Scientist: Our target is a polymerase beta nucleotidyltransferase domain-containing protein from Candidatus Brocadiales.

Target sequence: MEKSDHTEKQFEMQKIRAAYQRKDAAREKLRKKTLKEACNILRKLSEGVQFEAAYIFGSVLEMNRFSEHSDVDIAFLGLDRDELFYVTSFISGKIGRDVNIIHLEDISFKDKILMEGFQWKKE

Starting minibinder: MKEKEFERRMKFILKVALRELRAILKKYKGSENGPEIIAYLIERLVAAAKAFDRVLKEYEKEEEKQ

Folding the sequences together gives this model.
């Protein structure tokens, strides 16, 4: 009875661990895919909107920190303030998730983004 | 632009605009500069409306190609 109950508990724990491992792997695949998509979207955006540079930052750059529910964080350098609504909607619409778009010029942690962020510039 | 993308973009402009307006009103609650704050809110709404118009024009242009 105890031997059978112990074996059943071990089997259930193995199933739980395997499910978490599959979820973690899928999320890392999603993270890498989403970063690549963001760069392609920035390229398309640059055809119709002027800006000096964009910096992708936050959980999309961080192993095991990005999920199906995560926003994509992007700071723009040299983006017209009136363009914010269009740019935010363009990126969100193309990438299929909420985005956090900010002006790099406005934020107190600008140096951290410049140092640690993923820079995108039009060639 | 697919219809689902169009709807998402339109809804998101509204969402971001409302969030910005709430932030402005909270920041300037009790301010002596009421008329200036209202003018600023209107300018931000106009910027959002221009974004709506641009997205709409892109959607209509896409339909003409199809």
């Amino acid at each position: 009875m105890e031997k059978s109950d112990h074996t059943e508990k071990q089997f259930e724990m193995q199933k739980i661990r395997a499910a978490y491992q599959r979820k973690d792997a899928a999320r890392e695949k999603l993270r890498k895919k989403t970063l690549k998509e963001a760069c392609n979207i920035l390229r398309k955006l640059s055809e119709g909107v002027q800006f000096e540079a964009a910096y992708i930052f936050g959980s999309v750059l961080e192993m095991n920190r990005f999920s199906e529910h995560s926003d994509v964080d992007i700071a723009f350098l040299g983006l017209d303030r009136d363009e914010l609504f269009y740019v935010t909607s363009f990126i969100s619409g193309k990438i299929g998730r909420d985005v956090n778009i900010i002006h790099l010029e406005d934020i107190s942690f600008k140096d951290k983004i410049l140092m640690e962020g993923f820079q995108w510039k039009k060639e | 632009m697919k219809e689902k993308e169009f709807e998402r973009r339109m809804k998101f402009i509204l969402k971001v605009a409302l969030r910005e307006l709430r932030a402005i009103l909270k920041k300037y609650k009790g301010s002596e500069n009421g008329p200036e704050i209202i003018a600023y809110l209107i300018e931000r709404l106009v910027a959002a409306a221009k974004a709506f118009d641009r997205v709409l024009k892109e959607y209509e242009k896409e339909e003409e190609k199809q």

How do they fit together?

Colleague: Every structure and outcome here comes from prediction, with no binding measured. Two binder helices lie against the target's helix around Phe85 and the loop and strand after it. On the first, Arg8 and Phe12 reach toward the target's Ser92 and Asp98. On the second, Ala47, Ala48 and Ala51 cover the target's Phe85, while Arg44 and Arg54 pair with its Asp82 and Glu83. Changes are always in the binder, and each candidate is compared with the template, the best design so far.

Scientist: What happens with L41A+R44L? Leu41 has no lasting target contact, and Arg44 forms that salt bridge with Asp82.

Colleague: The candidate is predicted to bind far worse. Leu44 rests against the target's Phe85 but cannot pair with an acid, and the binder's Arg8 loses its bridge to Asp98. The missing charge may matter, though Ala41 could also loosen the binder's own packing.

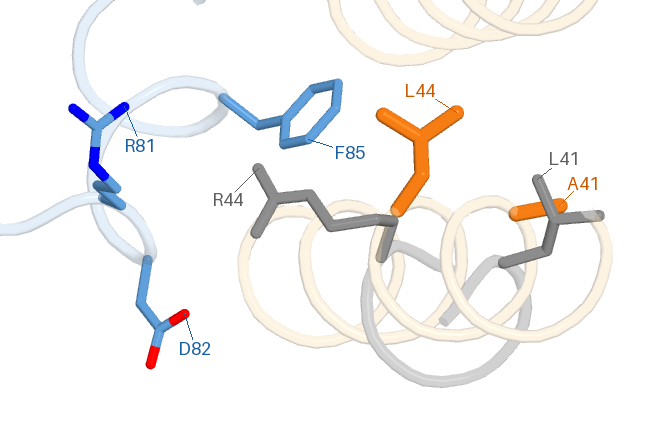
R44L and L41A near the target's Arg81, Asp82 and Phe85, with old side chains gray, new ones orange and target residues blue. The close-ups each come from a single predicted structure, whose polar contacts are dashed; the text counts only contacts that most of the models share.

Scientist: And A17L, where the alanine only grazes the target's Phe85?

Colleague: The modelled interaction gets stronger, and this becomes the template. Leu17 lies against the ring, probably covering hydrophobic surface that a methyl group could hardly reach.

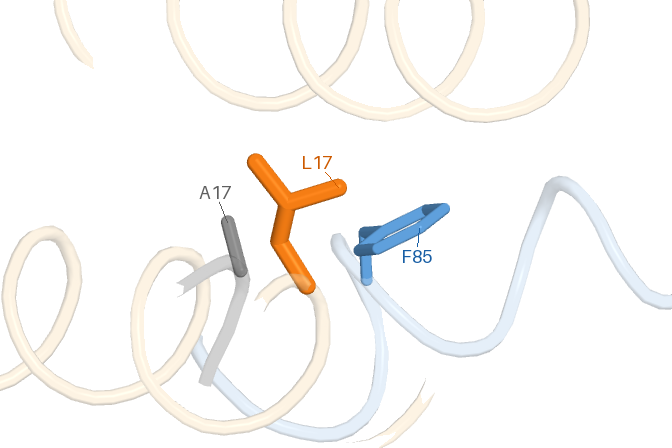
A17L beside the target's Phe85.

Scientist: Take E5T+F12Y. Glu5 touches the target's Gly93 and pairs with Lys94; Phe12 sits against its Thr88, Ser92, Asp98 and Val99.

Colleague: That scores above the template, so both changes carry forward. Thr5 keeps Gly93 without the salt bridge. Tyr12 retains most of the packing and hydrogen-bonds to Asp98 and the Val99 backbone. A hydroxyl plausibly suits this polar edge, but either change could be responsible.

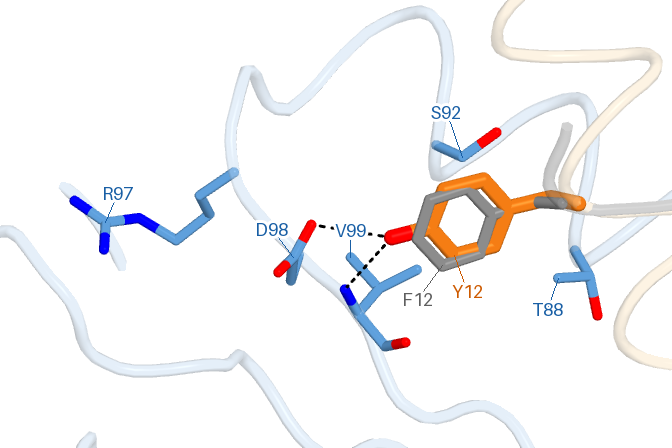
F12Y among the target's Thr88, Ser92, Arg97, Asp98 and Val99.

Scientist: What about V16A+R44K? Val16 contacts the target's Phe85 and Thr88, while Arg44 engages Asp82 and the Arg81 backbone.

Colleague: Predicted binding is much worse. Ala16 no longer reaches Thr88, and Lys44 merely brushes Phe85, with neither polar link. Positive charge alone may not replace arginine's reach and hydrogen bonding, although the smaller residue at 16 could share the blame.

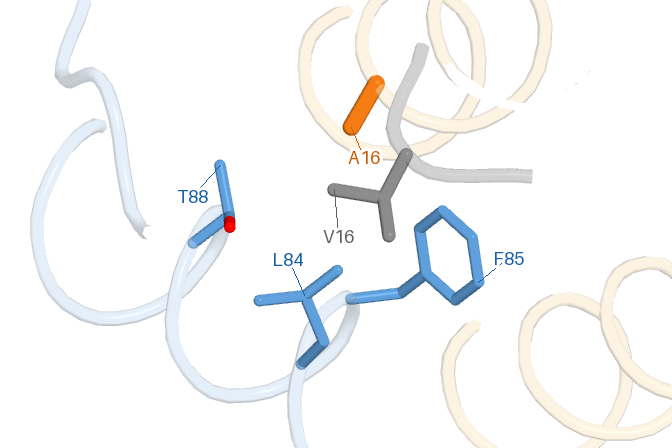
V16A near the target's Leu84, Phe85 and Thr88.

Scientist: Y12A+E20Q alters the tyrosine bonded to the target's Asp98 and Val99, and a glutamate lying against its Phe85. How does it fare?

Colleague: It scores about level with the template, which stays. Ala12 touches only Thr88, and Gln20 still meets Phe85. The contacts don't explain why losing so much costs so little, but the tyrosine's hydrogen bonds appear dispensable here.

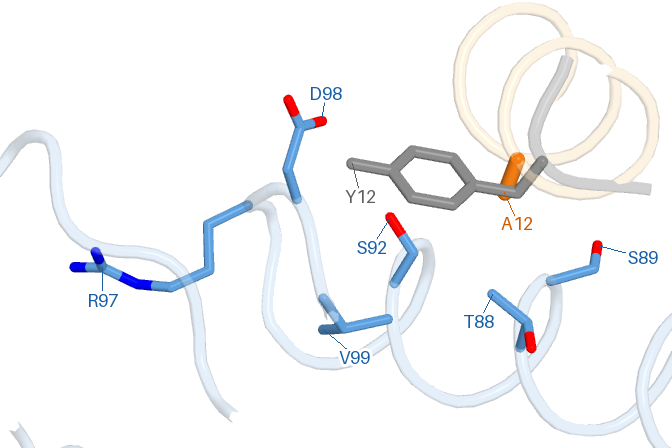
Y12A with the target's Thr88, Ser92, Asp98 and Val99.

Scientist: And Y12Q+L17A, replacing that same tyrosine and the leucine on the target's Phe85?

Colleague: The modelled interaction is essentially unchanged, so neither is kept. Gln12 touches Ser92 and Asp98 and preserves the Val99 backbone bond, while Ala17 still contacts Phe85. A new bridge from the binder's Lys15 to the target's Asp71 might offset the smaller side chains.

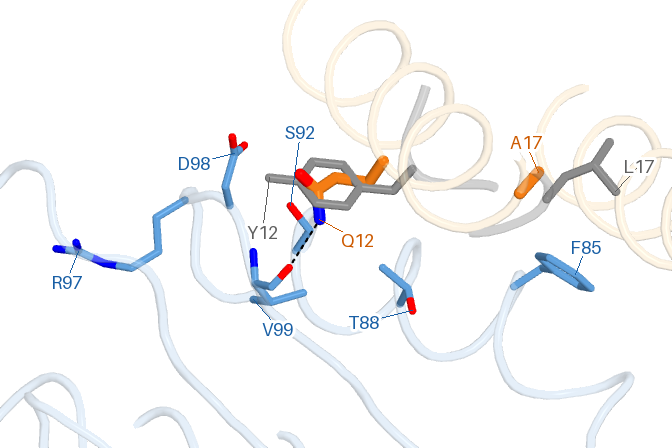
Y12Q and L17A with the target's Phe85, Ser92, Asp98 and Val99.

Scientist: What does A47Y do? The alanine nestles against the target's Asp82 and Phe85.

Colleague: This candidate falls far below the template in score. Tyr47 touches the same residues, but the binder's Tyr12 loses its bond to the Val99 backbone. I infer that the ring is too bulky for this close approach and shifts the binder.

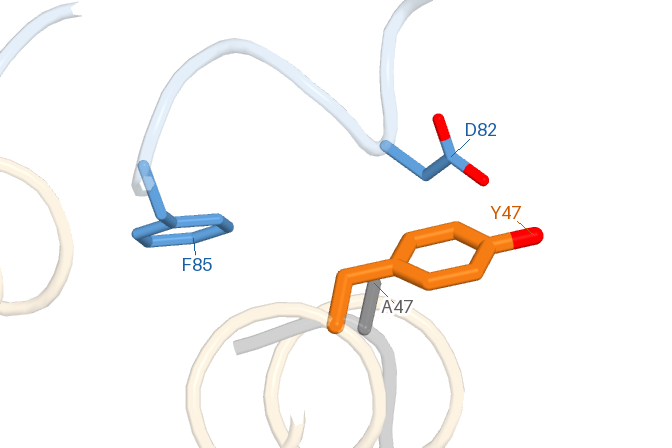
A47Y against the target's Asp82 and Phe85.

Scientist: Suppose they are combined as E20Q+A47Y, where both original residues touch the target's Phe85.

Colleague: The pair is predicted to bind much worse. Gln20 keeps its contact and Tyr47 extends to the target's Arg81. The binder's Lys15 and Lys50 gain salt bridges, but its Arg8 loses hydrogen bonds to the target backbone. The tyrosine is the likely cause, given its effect alone.

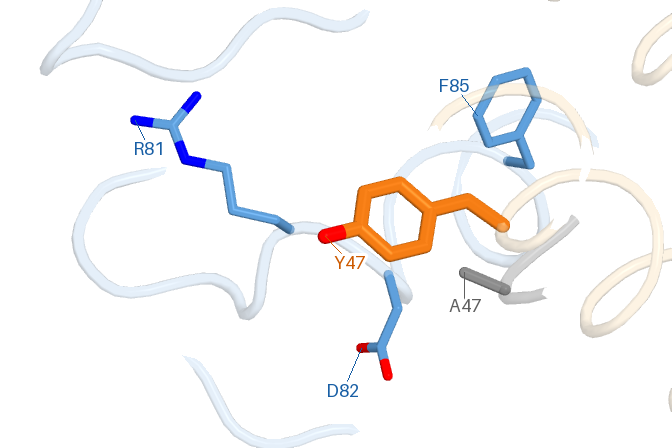
A47Y beside the target's Arg81, Asp82 and Phe85.

Scientist: How about V16A by itself, at the valine touching the target's Phe85 and Thr88?

Colleague: The modelled interaction weakens. Ala16 holds Phe85 but loses Thr88, and the binder's Arg8 and Tyr12 give up links to Asp98 and Val99, respectively. Valine's branches probably fill a space that steadies this helix. The drop is smaller than with V16A+R44K, suggesting that Lys44 carried its own cost.

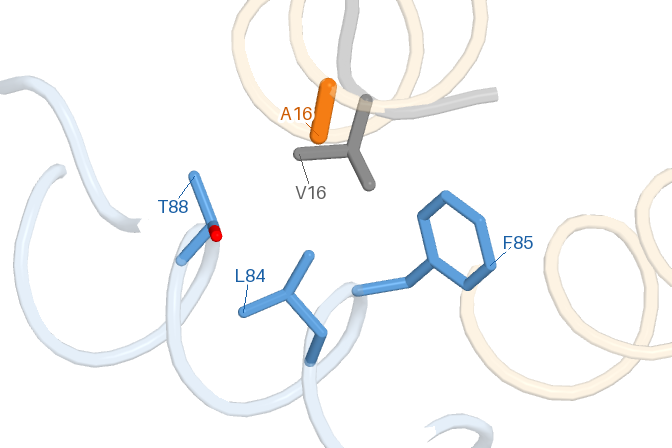
V16A alongside the target's Leu84, Phe85 and Thr88.

Scientist: Then V16A+A47Y? Both positions contact the target's Phe85, with Val16 also on Thr88 and Ala47 on Asp82.

Colleague: It scores well below the template, by a large margin. Ala16 again misses Thr88, while Tyr47 touches Arg81, Asp82 and Phe85. Trimming one helix apparently makes no useful room for a ring on the other.

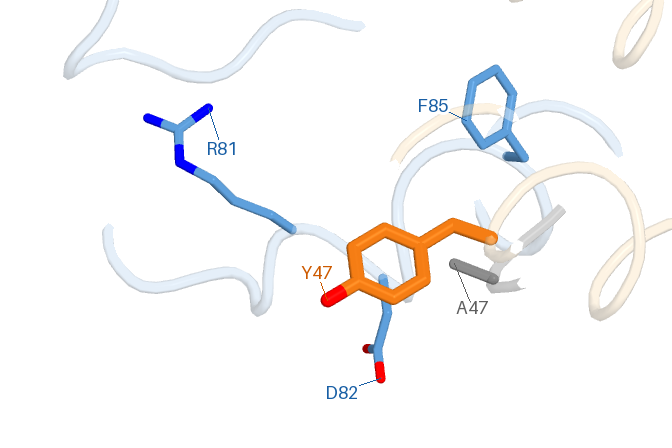
A47Y next to the target's Arg81, Asp82 and Phe85.

Scientist: In A47Y+E58Q, the alanine by the target's Asp82 and Phe85 changes along with a glutamate that touches and hydrogen-bonds to its Tyr86. What follows?

Colleague: A far weaker modelled interaction. Gln58 keeps the hydrogen bond without the packing. Tyr47 retains the alanine's partners, but the binder's Arg44 loses its bridge to Asp82. Crowding at 47 could account for the drop, leaving the effect of Gln58 unclear.

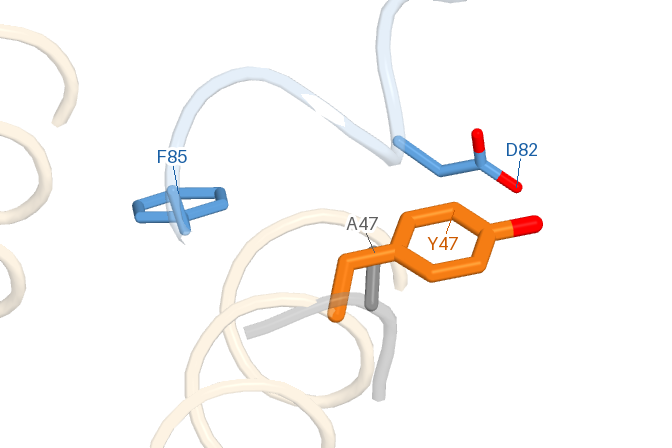
A47Y with the target's Asp82 and Phe85.

Scientist: What of T5E+E20Q? Thr5 touches the target's Gly93, and Glu20 its Phe85.

Colleague: This one is predicted to bind worse. Glu5 restores the Lys94 salt bridge and Gln20 stays on Phe85, but the binder's Arg9 loses its hydrogen bonds to the target's Ser89. Since Gln20 was tolerated alongside Ala12, I suspect Glu5, though this pair cannot prove it.

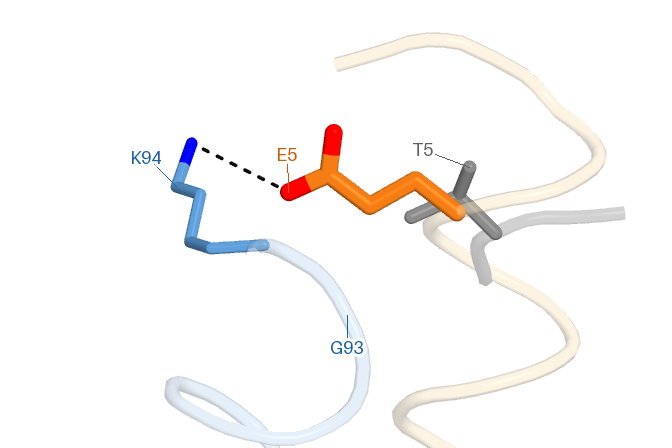
T5E near the target's Gly93 and Lys94.

Scientist: Consider E36A+A47Y. Glu36 makes no consistent target contact, and Ala47 sits against the target's Asp82 and Phe85.

Colleague: The score lands far below the template's. Ala36 stays clear of the interface. Tyr47 contacts Asp82 and Phe85, while the binder's Arg8 and Arg44 lose their salt bridges, again consistent with too much bulk at 47.

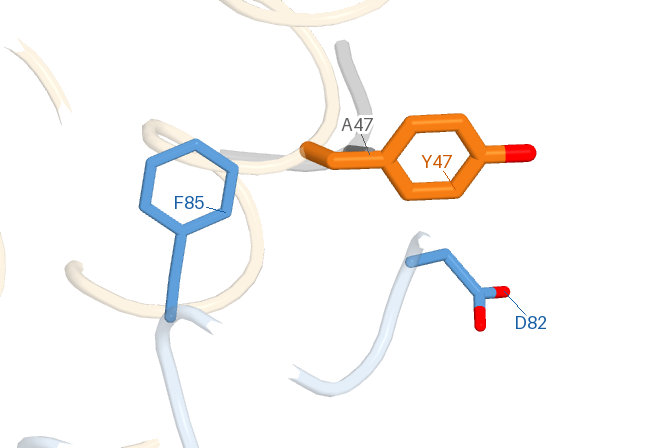
A47Y by the target's Asp82 and Phe85.

Scientist: And M10Q, at a methionine with no regular partner on the target?

Colleague: It is predicted to bind about as well, and the template stays. Gln10 finds no partner either, which probably explains why a more polar side chain makes little difference.

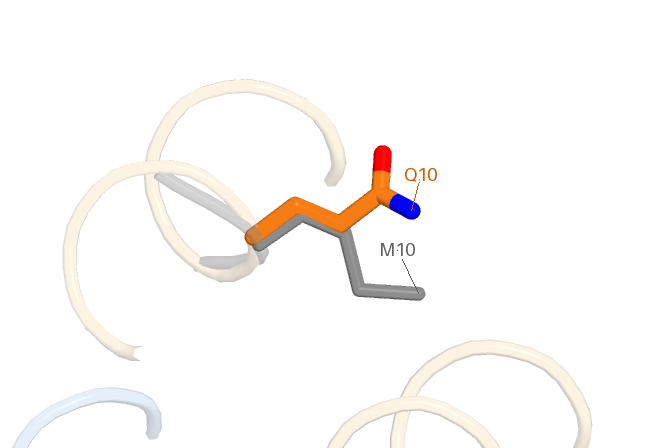
M10Q, with no target residue near enough to draw.

Scientist: I13V shortens a side chain touching the target's Phe85 and Ser89. Does that register?

Colleague: The modelled interaction holds roughly steady, and Ile13 is retained. Val13 loses Ser89 but still meets Phe85, so a branched hydrophobic group on the ring may be enough.

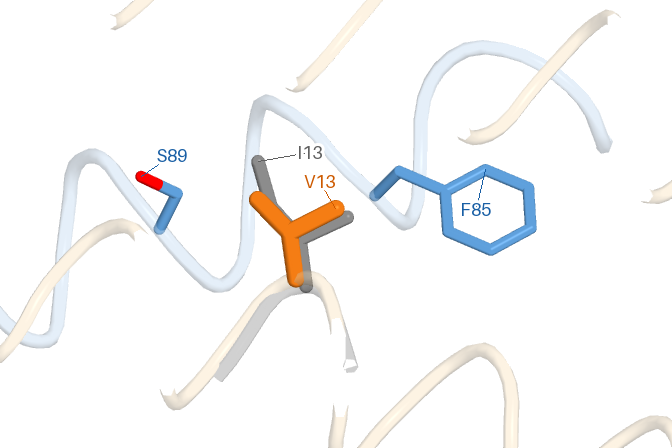
I13V beside the target's Phe85 and Ser89.

Scientist: How does T5E+V16A go, with Thr5 on the target's Gly93 and Val16 on its Phe85 and Thr88?

Colleague: It scores below the template. Glu5 pairs with the target's Lys94, Ala16 loses Thr88, and the backbone of the binder's Arg9 loses its bond to Ser89. V16A alone could explain the decline; the added salt bridge does not rescue it.

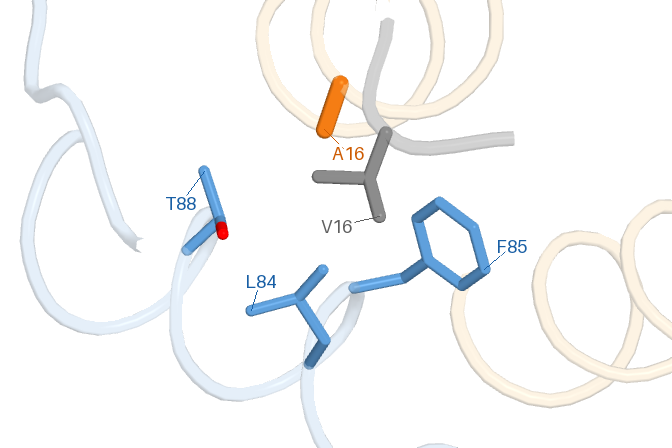
V16A facing the target's Leu84, Phe85 and Thr88.

Scientist: What about A47K+E58F? Ala47 meets the target's Asp82 and Phe85, and Glu58 hydrogen-bonds to its Tyr86.

Colleague: The candidate is predicted to bind far worse, and its placement is too uncertain to describe contacts. Lysine may be too long for 47 despite the nearby acid, and phenylalanine cannot make the glutamate's hydrogen bond, but the effects cannot be separated.

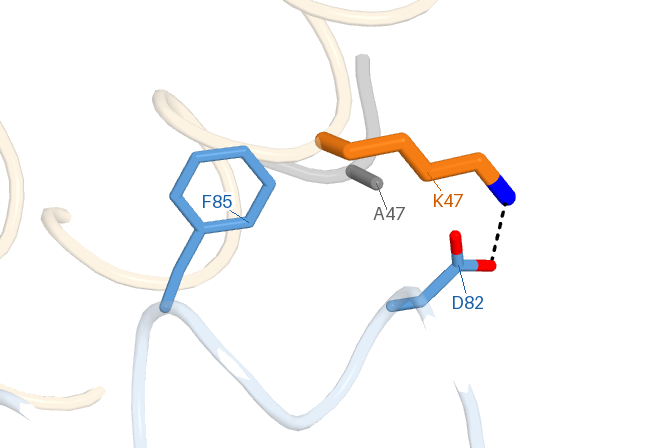
A47K with the target's Asp82 and Phe85.

Scientist: And E20I, where the glutamate lies along the target's Phe85?

Colleague: The modelled interaction gets weaker. Ile20 hardly reaches the ring, and the binder's Tyr12 shifts from Ser92 toward Phe85 and Ser89. Glutamate and glutamine both maintain the Phe85 contact, so a longer, flexible side chain may matter more here than hydrophobicity.

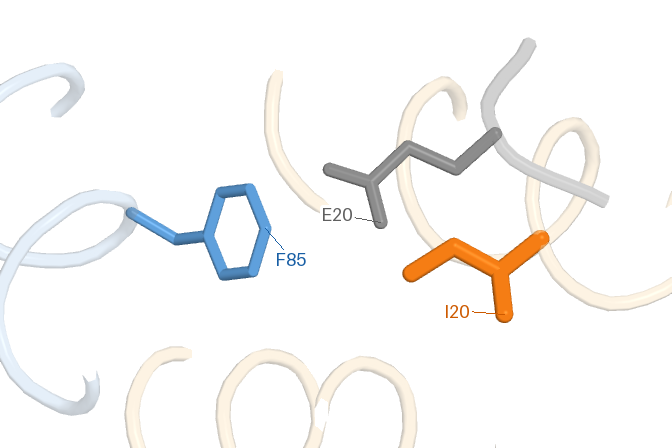
E20I near the target's Phe85, with the old binder superimposed on the new pose.

Scientist: Which design comes out best overall?

Colleague: The one carrying E5T+F12Y+A17L. It is predicted to bind far better than the starting design, with a confidently modelled interface.

Final sequence: MKEKTFERRMKYILKVLLRELRAILKKYKGSENGPEIIAYLIERLVAAAKAFDRVLKEYEKEEEKQ

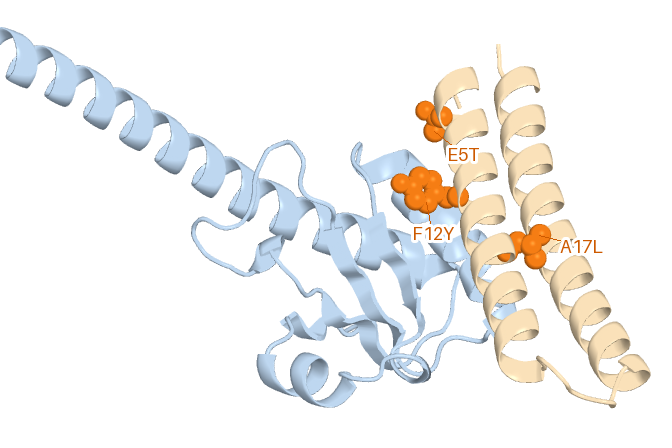
The final complex, with the target pale blue, the binder pale orange and side chains that differ from the start as orange spheres.

Scientist: So what does this target want from a binder?

Colleague: The predictions favor a close hydrophobic fit around the target's Phe85. On the binder's first helix, that means isoleucine or valine at 13, valine at 16, a long flexible residue at 20 and leucine at 17, though alanine there was tolerated alongside Gln12. On the second, Ala47 lets the helix lie close, as Ala48 and Ala51 presumably do, although those were never varied.

Polar contacts surround that patch. The predictions favor keeping the binder's Arg44 opposite the target's Asp82, and Thr5 with Tyr12 at the other end, although 12 accepts smaller residues. The binder's Arg8 reaches the target's Asp98, Arg9 its Ser89, Arg19 its Ile101 backbone, and Arg54 and Glu58 its Glu83 and Tyr86, but none was tested alone.

The predictions argue against bulk at 47, alanine at 16 and isoleucine at 20, and less firmly against replacing Arg44 or restoring Glu5. Extra salt bridges do not appear to compensate for a disturbed fit around the target's Phe85.